# A nanobody against a Sciscionella DUF190 protein

Our target is a DUF190 domain-containing protein from Sciscionella, and the binder is a 126-residue nanobody. Every structure and binding effect we discuss is computed, with nothing measured in a laboratory.

Here is the target: MERVRLTIYVSDRETWHGAPLYAEIVHRARRAGLAGATVQHGIEGFGTHRRVHTEHVFRLNDELPMVITIVDEAEPVSEFVRDLEELPLEGMMTLEHVELLEH

And here is the starting nanobody: QVQLQESGGGLVQAGGSLRLSCAASGNTYIILSMGWYRQAPGKERELVASIFSERNIYYADSVKGRFTISRDNAKNTVYLQMNSLKPEDTAVYYCAAGTGIDRRTKRLPLSEVDYWGQGTQVTVSS

Folding the sequences together gives this model.
């Protein structure tokens, strides 16, 4: 079984029906039965708008990068990526192969 | 490890058509997007078209309405149908594959290309 890491970059200011977009993505991952999703706050970064996003800047520059990581089998993750097409996701998404260590 | 193999290039008269194909093999399950770049002599490599899904396709302005990109996921193959060819379309065409995509622009930018084909020459005579 091939396993992948899906990484999704999204602004904490993006929304879907009044709720944070990153939360909607996590809720969809849970409903799809994926093994798990981790959300991390980025401290500093930039995206396609060429602005540096940082929480060190005073609140006038208040977009923060969020990183969502999902590790699961390649086929369920591929189906999940297709399910996200309706969301107004503007950031990067990436896939990479991973090997699980067995104990 | 992903390998890309192009085919379908050649010599054609202006106004003609060609269909390029690119078959992917190896660890194809990590490919999110595929596309075509081209490079004319003395010019920078430029993105022609890229595809993430049927609803997420990018075309360069210079080829819109003339070129159509499509993907057969069962065969891990991407196609570029090139119609109404012009002499300025003359270039080496490279298949490109990436493990990421920019959802806003729907592009496969040069910095996100992880795998390249060897290129296929397209020559359009006047």
């Amino acid at each position: 079984m091939e396993r992948v890491r899906l990484t999704i970059y999204v602004s904490d200011r993006e929304t879907w029906h009044g709720a944070p977009l990153y939360a909607e993505i996590v809720h969809r991952a849970r409903r799809a039965g994926l093994a798990g999703a981790t959300v991390q706050h980025g401290i500093e970064g930039f995206g396609t708008h060429r602005r540096v996003h940082t929480e060190h800047v005073f609140r006038l520059n208040d977009e923060l990068p969020m990183v969502i990581t999902i590790v699961d089998e390649a086929e369920p993750v591929s189906e999940f990526v297709r399910d996200l097409e309706e969301l107004p996701l503007e950031g990067m998404m990436t896939l990479e192969h991973v090997e699980l260590l067995e104990h | 490890q992903v390998q890309l193999q192009e085919s379908g290039g050649g010599l054609v008269q202006a106004g003609g058509s060609l269909r390029l194909s690119c078959a992917a093999s190896g660890n194809t399950y990590i490919i999110l997007s595929m596309g075509w770049y081209r490079q004319a002599p003395g010019k920078e490599r430029e993105l022609v078209a890229s595809i993430f899904s049927e609803r997420n396709i990018y075309y360069a302005d210079s080829v819109k309405g003339r070129f159509t990109i499509s993907r057969d996921n069962a065969k891990n193959t991407v196609y570029l149908q090139m119609n109404s060819l012009k002499p300025e379309d003359t270039a080496v065409y490279y298949c490109a594959a990436g493990t990421g995509i920019d959802r806003r622009t729907k592009r496969l930018p040069l910095s996100e290309v992880d795998y390249w084909g060897q290129g296929t020459q397209v020559t359009v005579s006047s």

Numbering runs sequentially along each chain, with no antibody scheme. The target's site combines a strand from Met92 to His97, a helix bearing Val81 and Glu85, and the loop between them, including Leu89, Glu90 and Gly91. Glu2, Val4 and Thr48 lie at its edges.

The nanobody's CDR1 rests on the strand and CDR2 meets the helix. CDR3 pairs backbone to backbone with the strand and continues along the loop. In each trial we make swaps in the reference, our best design so far, and compare the two.

## Trial 1: S53R, D102Q, R104K

Swapped into the reference, these changes are predicted to impair binding severely. In the reference, Ser53 hydrogen-bonds to the target's Glu85, while Asp102 and Arg104 both touch its Thr48. Lysine keeps arginine's charge but offers fewer hydrogen bonds. The variant has no reliable pose, so we cannot see which contacts give way.

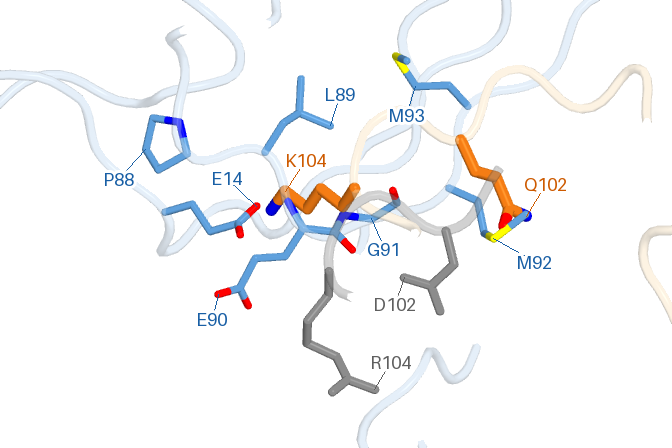
R104K and D102Q near the target's Glu90 and Met92, overlaid on the earlier pose, with old side chains gray, new ones orange and target residues blue. Dashes in these pictures mark polar contacts in a single prediction; a bond that most other predictions lack is treated as absent in the text.

## Trial 2: Y29V, I30F, R104Y

This variant's engagement with the target likely fades sharply. The binder's Tyr29 lies against the target's Val4 and Ala74, hydrogen-bonding to Glu2 and His97. Valine has neither that reach nor a hydroxyl. But position 30 also grows and 104 loses its charge, and no trustworthy pose separates these effects.

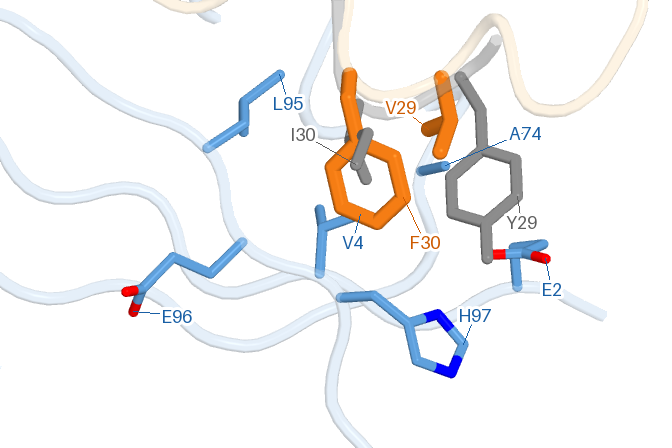
Y29V and I30F beside the target's Glu2, Val4 and His97.

## Trial 3: I30D, R103I, R104S

Under these swaps, predicted binding is far worse, and placement is uncertain. The binder's Arg103 ordinarily reaches the target's backbone at Leu84 and Glu85, bonds that an isoleucine side chain cannot make. Asp30 may also put a negative charge near the target's Glu96.

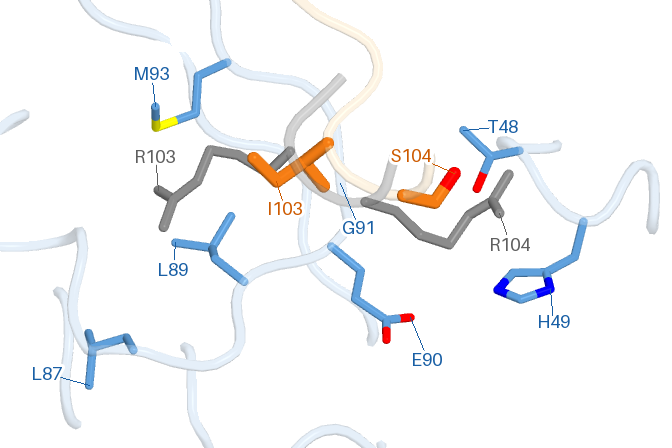
R103I and R104S overlaid on the earlier pose, near the target's Thr48, Leu89 and Glu90.

## Trial 4: L32I, R103K, R104K

Should the binder carry these swaps, its affinity is expected to fall. All look conservative, yet no convincing pose emerges. Isoleucine branches closer to the backbone than Leu32, which lies along the target's Met93 to Leu95. Both lysines stay positive, so preserving charge seems insufficient here.

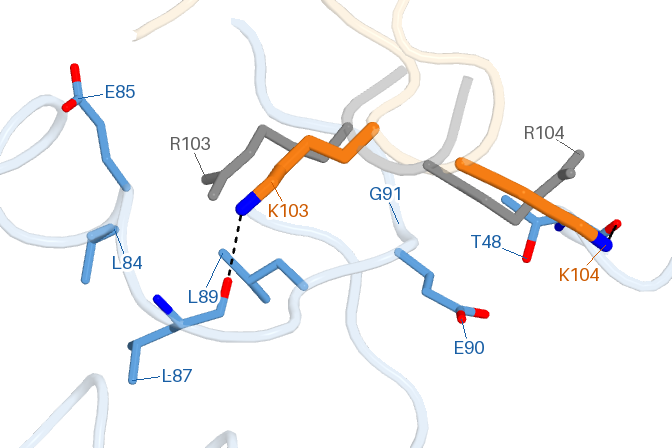
R103K and R104K with the target's Thr48, Glu85 and Glu90.

## Trial 5: I30G, D102A, R103V

The computed outcome is a greatly destabilized complex, with no dependable pose. Every side chain shrinks, plausibly giving up surface against the target: at His97 for position 30, Met92 for 102 and Leu89 for 103.

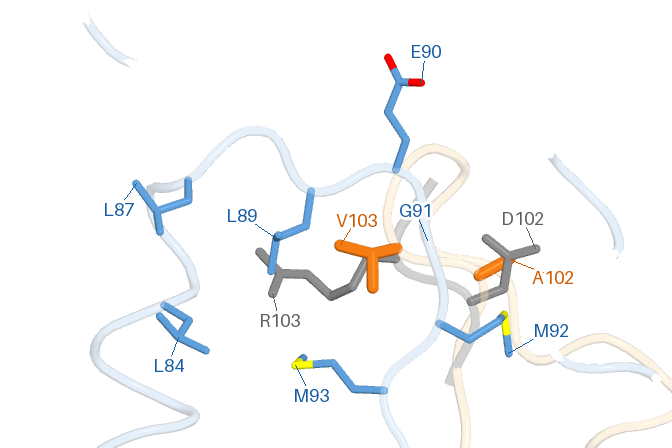
R103V and D102A with the target's Leu89, Glu90 and Met92.

## Trial 6: D102I, E112D

Put into the reference, this pair is predicted to weaken binding drastically. Both original residues touch the target's Met92. Isoleucine might seem a natural partner for methionine, but the model cannot settle on a placement, and the old contacts don't explain why.

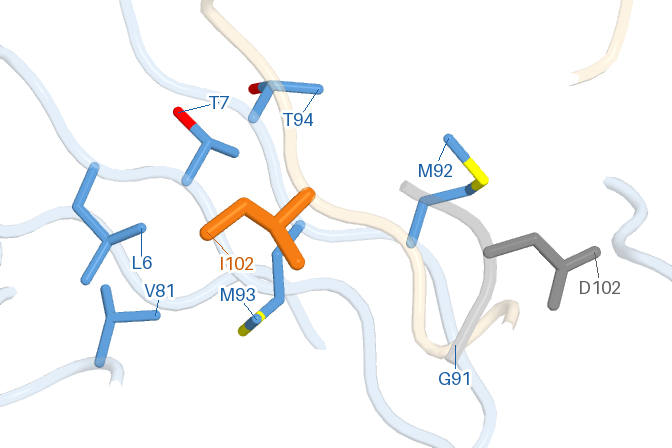
D102I overlaid on the earlier pose, near the target's Met92 and Thr94.

## Trial 7: Y29W, R103N

Engagement with the target likely remains steady. Trp29 covers the same patch as tyrosine, without the hydrogen bonds. Asn103 loses the reach to the target's Leu84 and Glu85, but still lies against Leu89 and Glu90, and its side chain bonds to the Gly91 backbone. Meanwhile the binder's Leu32 picks up the target's Val81.

So a neutral residue can serve at 103, at least alongside Trp29, perhaps because it still bonds to target backbone. With no gain, we keep the reference.

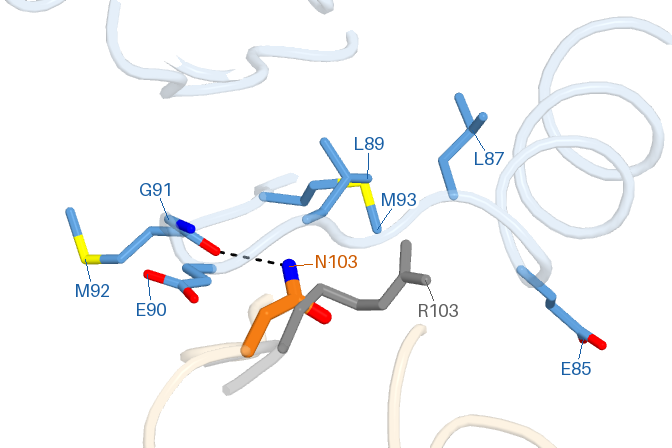
R103N beside the target's Leu89, Glu90 and Gly91.

## Trial 8: S53R, N56K

With these swaps, modelled binding is much worse. Ser53 bonds to the target's Glu85 and Asn56 only grazes it. Positive charges beside a glutamate sound attractive, yet no credible pose results. Long side chains may crowd CDR2 against the helix.

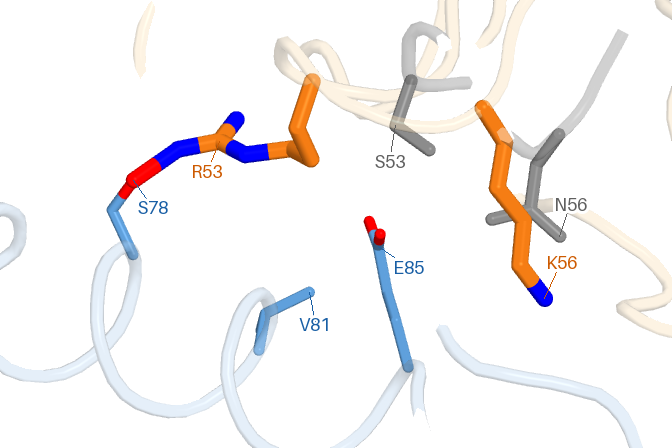
S53R and N56K near the target's Val81 and Glu85.

## Trial 9: L32W, N56K, R104Q

If the binder carries this set, its predicted affinity drops steeply. Tryptophan may be too bulky for Leu32's place on the target strand, and glutamine removes a charge beside the target's Glu90. Lys56 appears again too, and without a firm pose we cannot divide the blame.

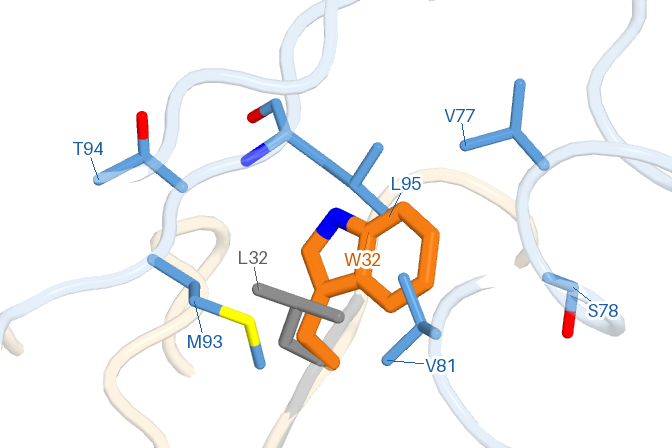
L32W overlaid on the earlier pose, near the target's Val81, Met93 and Leu95.

## Trial 10: Y29H, N56K, D102K

The predicted result is a far less stable complex, its geometry unresolved. Histidine offers a smaller ring to the target's Val4 and Ala74, while Lys102 reverses a charge right beside the binder's two arginines. Either could contribute, as could Lys56.

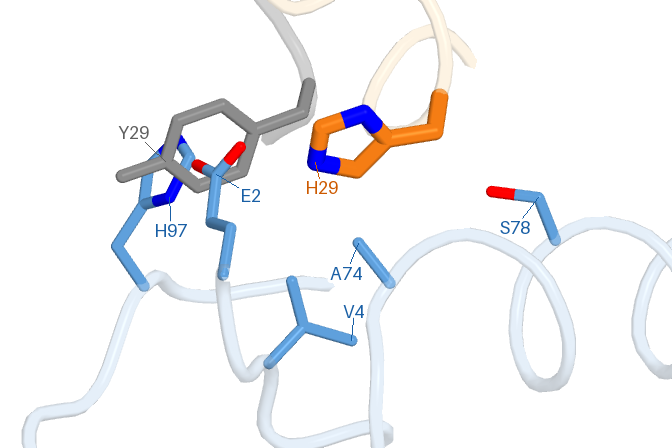
Y29H with the target's Glu2, Val4, Ala74 and His97.

## Trial 11: S53A, E112D, V113Y

Swapped into the reference, these changes are predicted to boost binding. Ala53 gives up serine's hydrogen bond but still touches the target's Glu85. Next door, the binder's Glu54 now bonds to Glu85 through its backbone and rests against Arg82, while Leu32 gains the target's Val81. CDR2 may be seating better on the helix.

Neither Asp112 nor Tyr113 holds a lasting target contact, so their share is unclear. E112D is evidently tolerable here, which casts suspicion on D102I in trial 6. All three swaps enter the new reference.

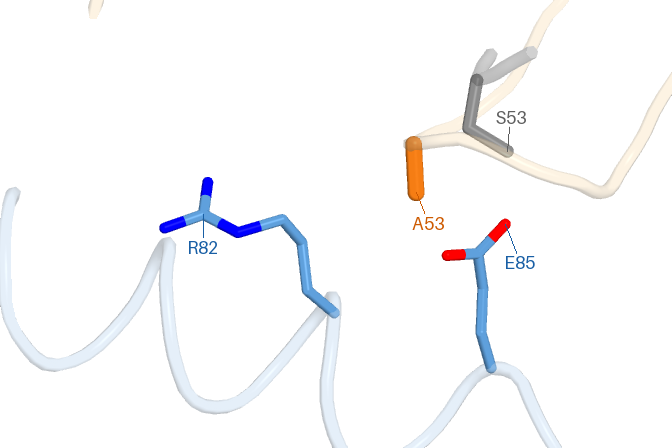
S53A beside the target's Arg82 and Glu85.

## Trial 12: R55S, D102E

This variant's engagement likely intensifies. The binder's Arg55 forms a salt bridge with the target's Glu85. Serine trades that for a short hydrogen bond and keeps the backbone bond, although the binder's Asn56 loses its own. Glu102 stays acidic and still touches the target's Met92.

A compact donor may suit Glu85 better than a long, flexible charge, though neither swap is tested alone. We carry both forward.

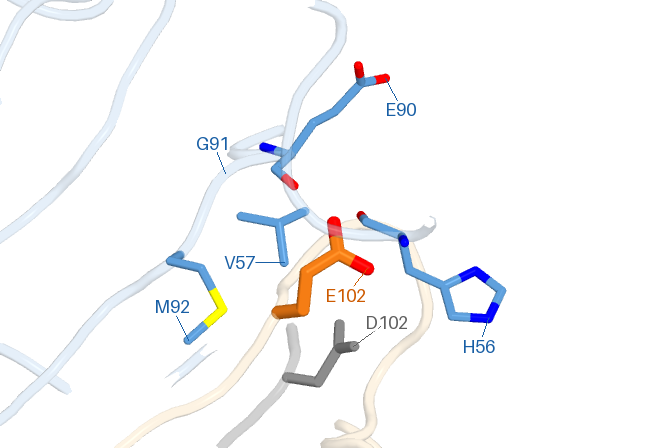
D102E near the target's Glu90, Gly91 and Met92.

## Trial 13: L32F, R103F, R104N

Under these swaps, binding is expected to be far worse, with no reliable pose. In the reference, Arg103 bonds to the target's backbone at Leu84, Glu85 and Leu87, and Arg104 forms a salt bridge with its Glu90. Phenylalanine and asparagine cannot reproduce those interactions, and Phe32 may crowd the strand.

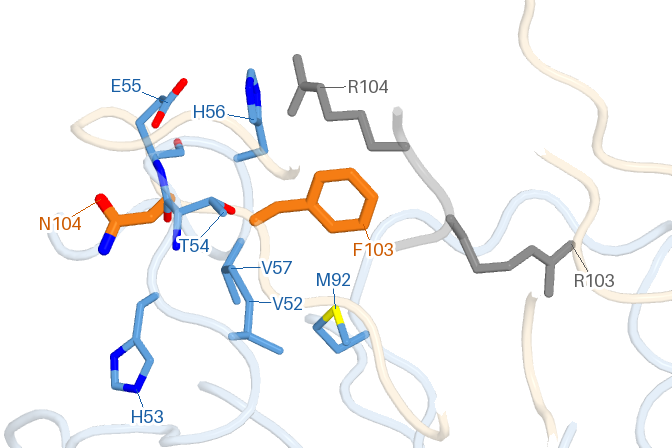
R103F and R104N overlaid on the earlier pose, with the target's His56, Val57 and Met92.

## Trial 14: E102D, R107F, D114N

Should the binder carry these swaps, its affinity is predicted to rise. Back as aspartate, residue 102 touches the target's Thr48 as well as Met92. The binder's Asn56 gains hydrogen bonds with Glu85, while Arg104 loses its backbone bond to the target's Glu90.

Positions 107 and 114 have no persistent target contact before or after, so any effect is probably indirect. Both acids at 102 have now featured in an improvement, and we cannot rank them. This variant becomes the reference.

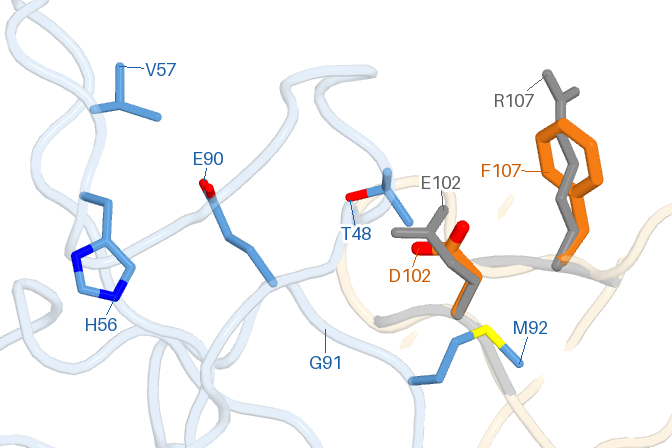
E102D and R107F, shown with the target's Thr48, Glu90 and Met92.

## Trial 15: Y29K, L32I, D102N

The modelled outcome is a strongly destabilized complex. Lys29 finds a salt bridge with the target's Glu75 but abandons Glu2, Val4 and His97. Ile32 loses the target's Val81 and Met93, and Asn102 loses Thr48. The binder's Phe52 also leaves Met93, and CDR2 sheds backbone bonds to Glu85. One new salt bridge apparently cannot repay all that lost packing.

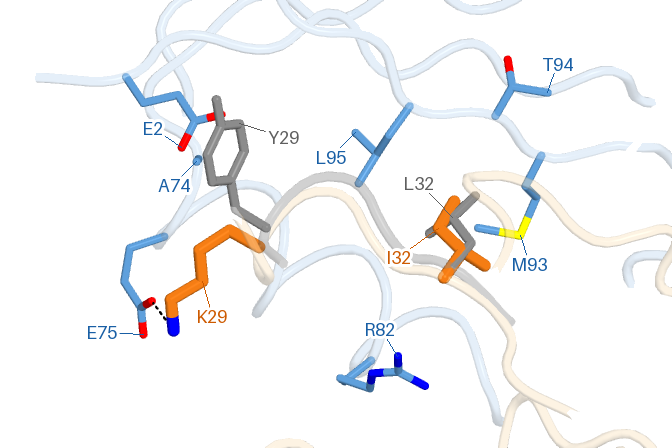
Y29K and L32I with the target's Glu75, Met93 and Leu95.

## Trial 16: Y29W, F52L

Introduced into the reference, this pair is predicted to impair binding heavily, leaving the pose undetermined. Phe52 normally covers the target's Val81 and Met93, and leucine offers less surface. Since Trp29 was tolerated in trial 7, F52L is the likelier cause, though the background differs.

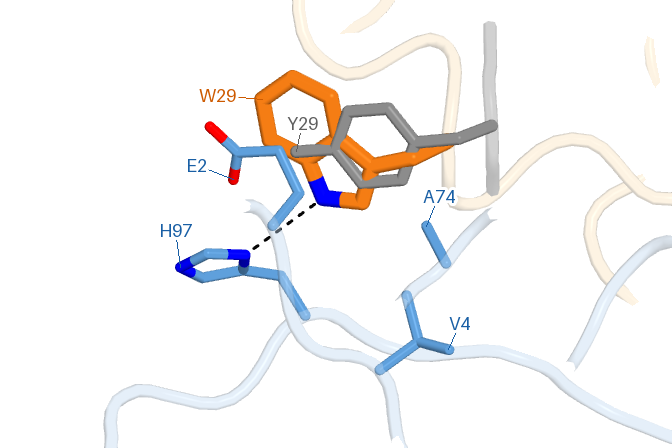
Y29W beside the target's Glu2, Val4 and His97.

## Trial 17: I30S, S55R, R104T

Engagement likely fades a great deal. Position 30 only brushes the target either way. Arg55 restores its salt bridge, but the binder's Glu54 now sits close to the like-charged Glu85. Thr104 bonds to the target's Gly91 backbone and gives up Thr48 and Glu90, suggesting it is too short to span them.

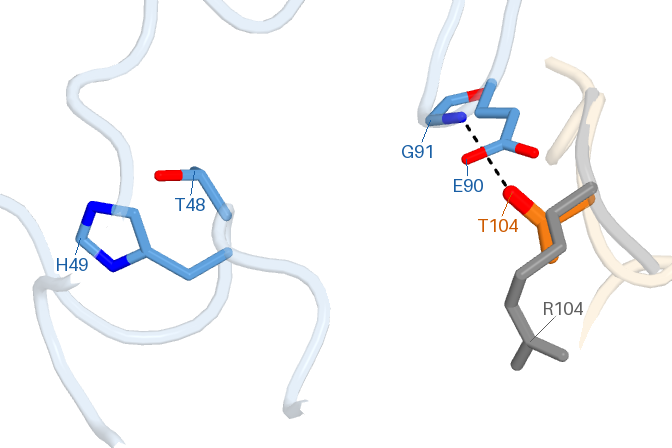
R104T with the target's Thr48, Glu90 and Gly91.

## Trial 18: R103K, R104N, L108W

With this set, computed binding is far worse. Trp108 gains contact with the target's Met92 and Thr94, and Asn104 still reaches Thr48 and Glu90. Lys103, however, loses arginine's bonds to the target's backbone at Leu84, Glu85 and Leu87. Unlike Asn103 earlier, it finds no substitute, which may explain part of the loss.

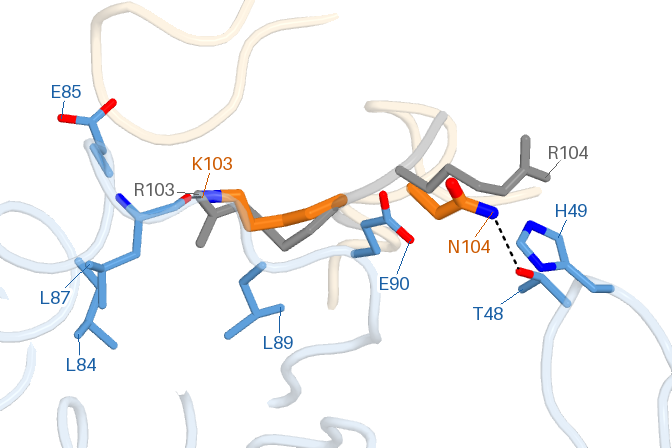
R103K and R104N with the target's Thr48, Glu85 and Glu90.

## Trial 19: F52G, D102N, R103M

Should the binder carry these swaps, its expected affinity falls. Gly52 vacates the target's Val81 and Met93, and Asn102 lets go of Thr48. Met103 lies broadly along the target loop but makes no side-chain hydrogen bonds. That packing may offset some damage, but the reference stays.

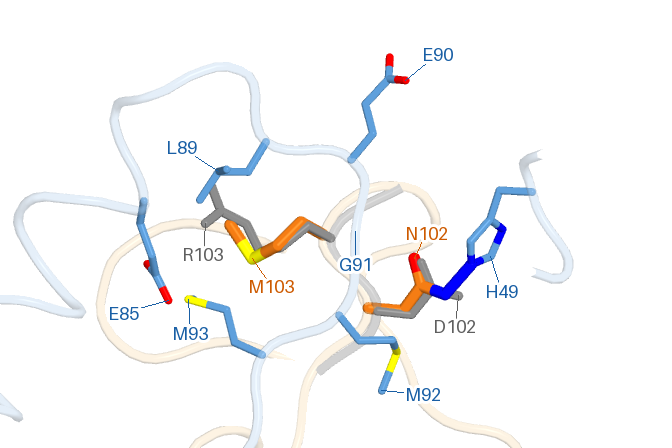
R103M and D102N with the target's Leu89, Met92 and Met93.

## The design with S53A, R55S, R107F, E112D, V113Y and D114N

Our best design comes from trial 14, with residue 102 back at its original aspartate. It is predicted to bind far better than the start, with moderate confidence in the modelled interface.

Its sequence is: QVQLQESGGGLVQAGGSLRLSCAASGNTYIILSMGWYRQAPGKERELVASIFAESNIYYADSVKGRFTISRDNAKNTVYLQMNSLKPEDTAVYYCAAGTGIDRRTKFLPLSDYNYWGQGTQVTVSS

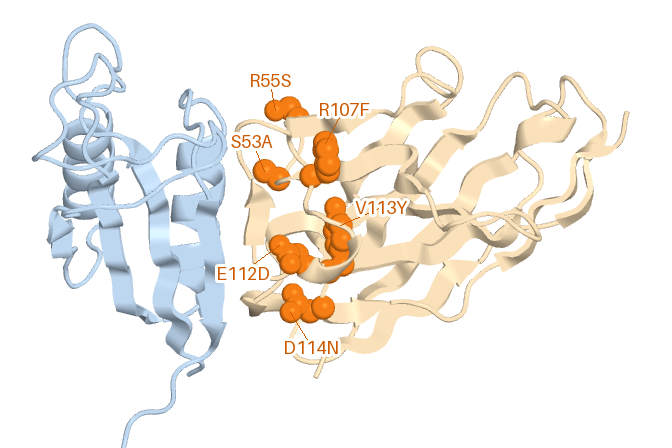
The whole complex, with the target pale blue, the binder pale orange and side chains that differ from the start as orange spheres.

## What this target wants

Remember that swaps always came in groups, so each preference is an inference. The predictions favor pairing the binder's Thr99 and Ile101 backbone with the target strand, flanked by hydrophobic packing. That means Leu32 and Phe52 over the target's Val81 and Met93, and a large aromatic at 29 against its Val4 and Ala74.

Around the target's Glu85, they favor small side chains, Ala53 and Ser55, with the CDR2 backbone supplying hydrogen bonds. In CDR3 they favor an acid at 102, arginine at 104, and a residue at 103 that bonds to target backbone, with arginine the best supported and asparagine tolerated once.

They argue against reshaping the hydrophobic side chains at 32 and 52, treating lysine as a stand-in for arginine, and adding long positive residues to CDR2 simply because the target offers a glutamate.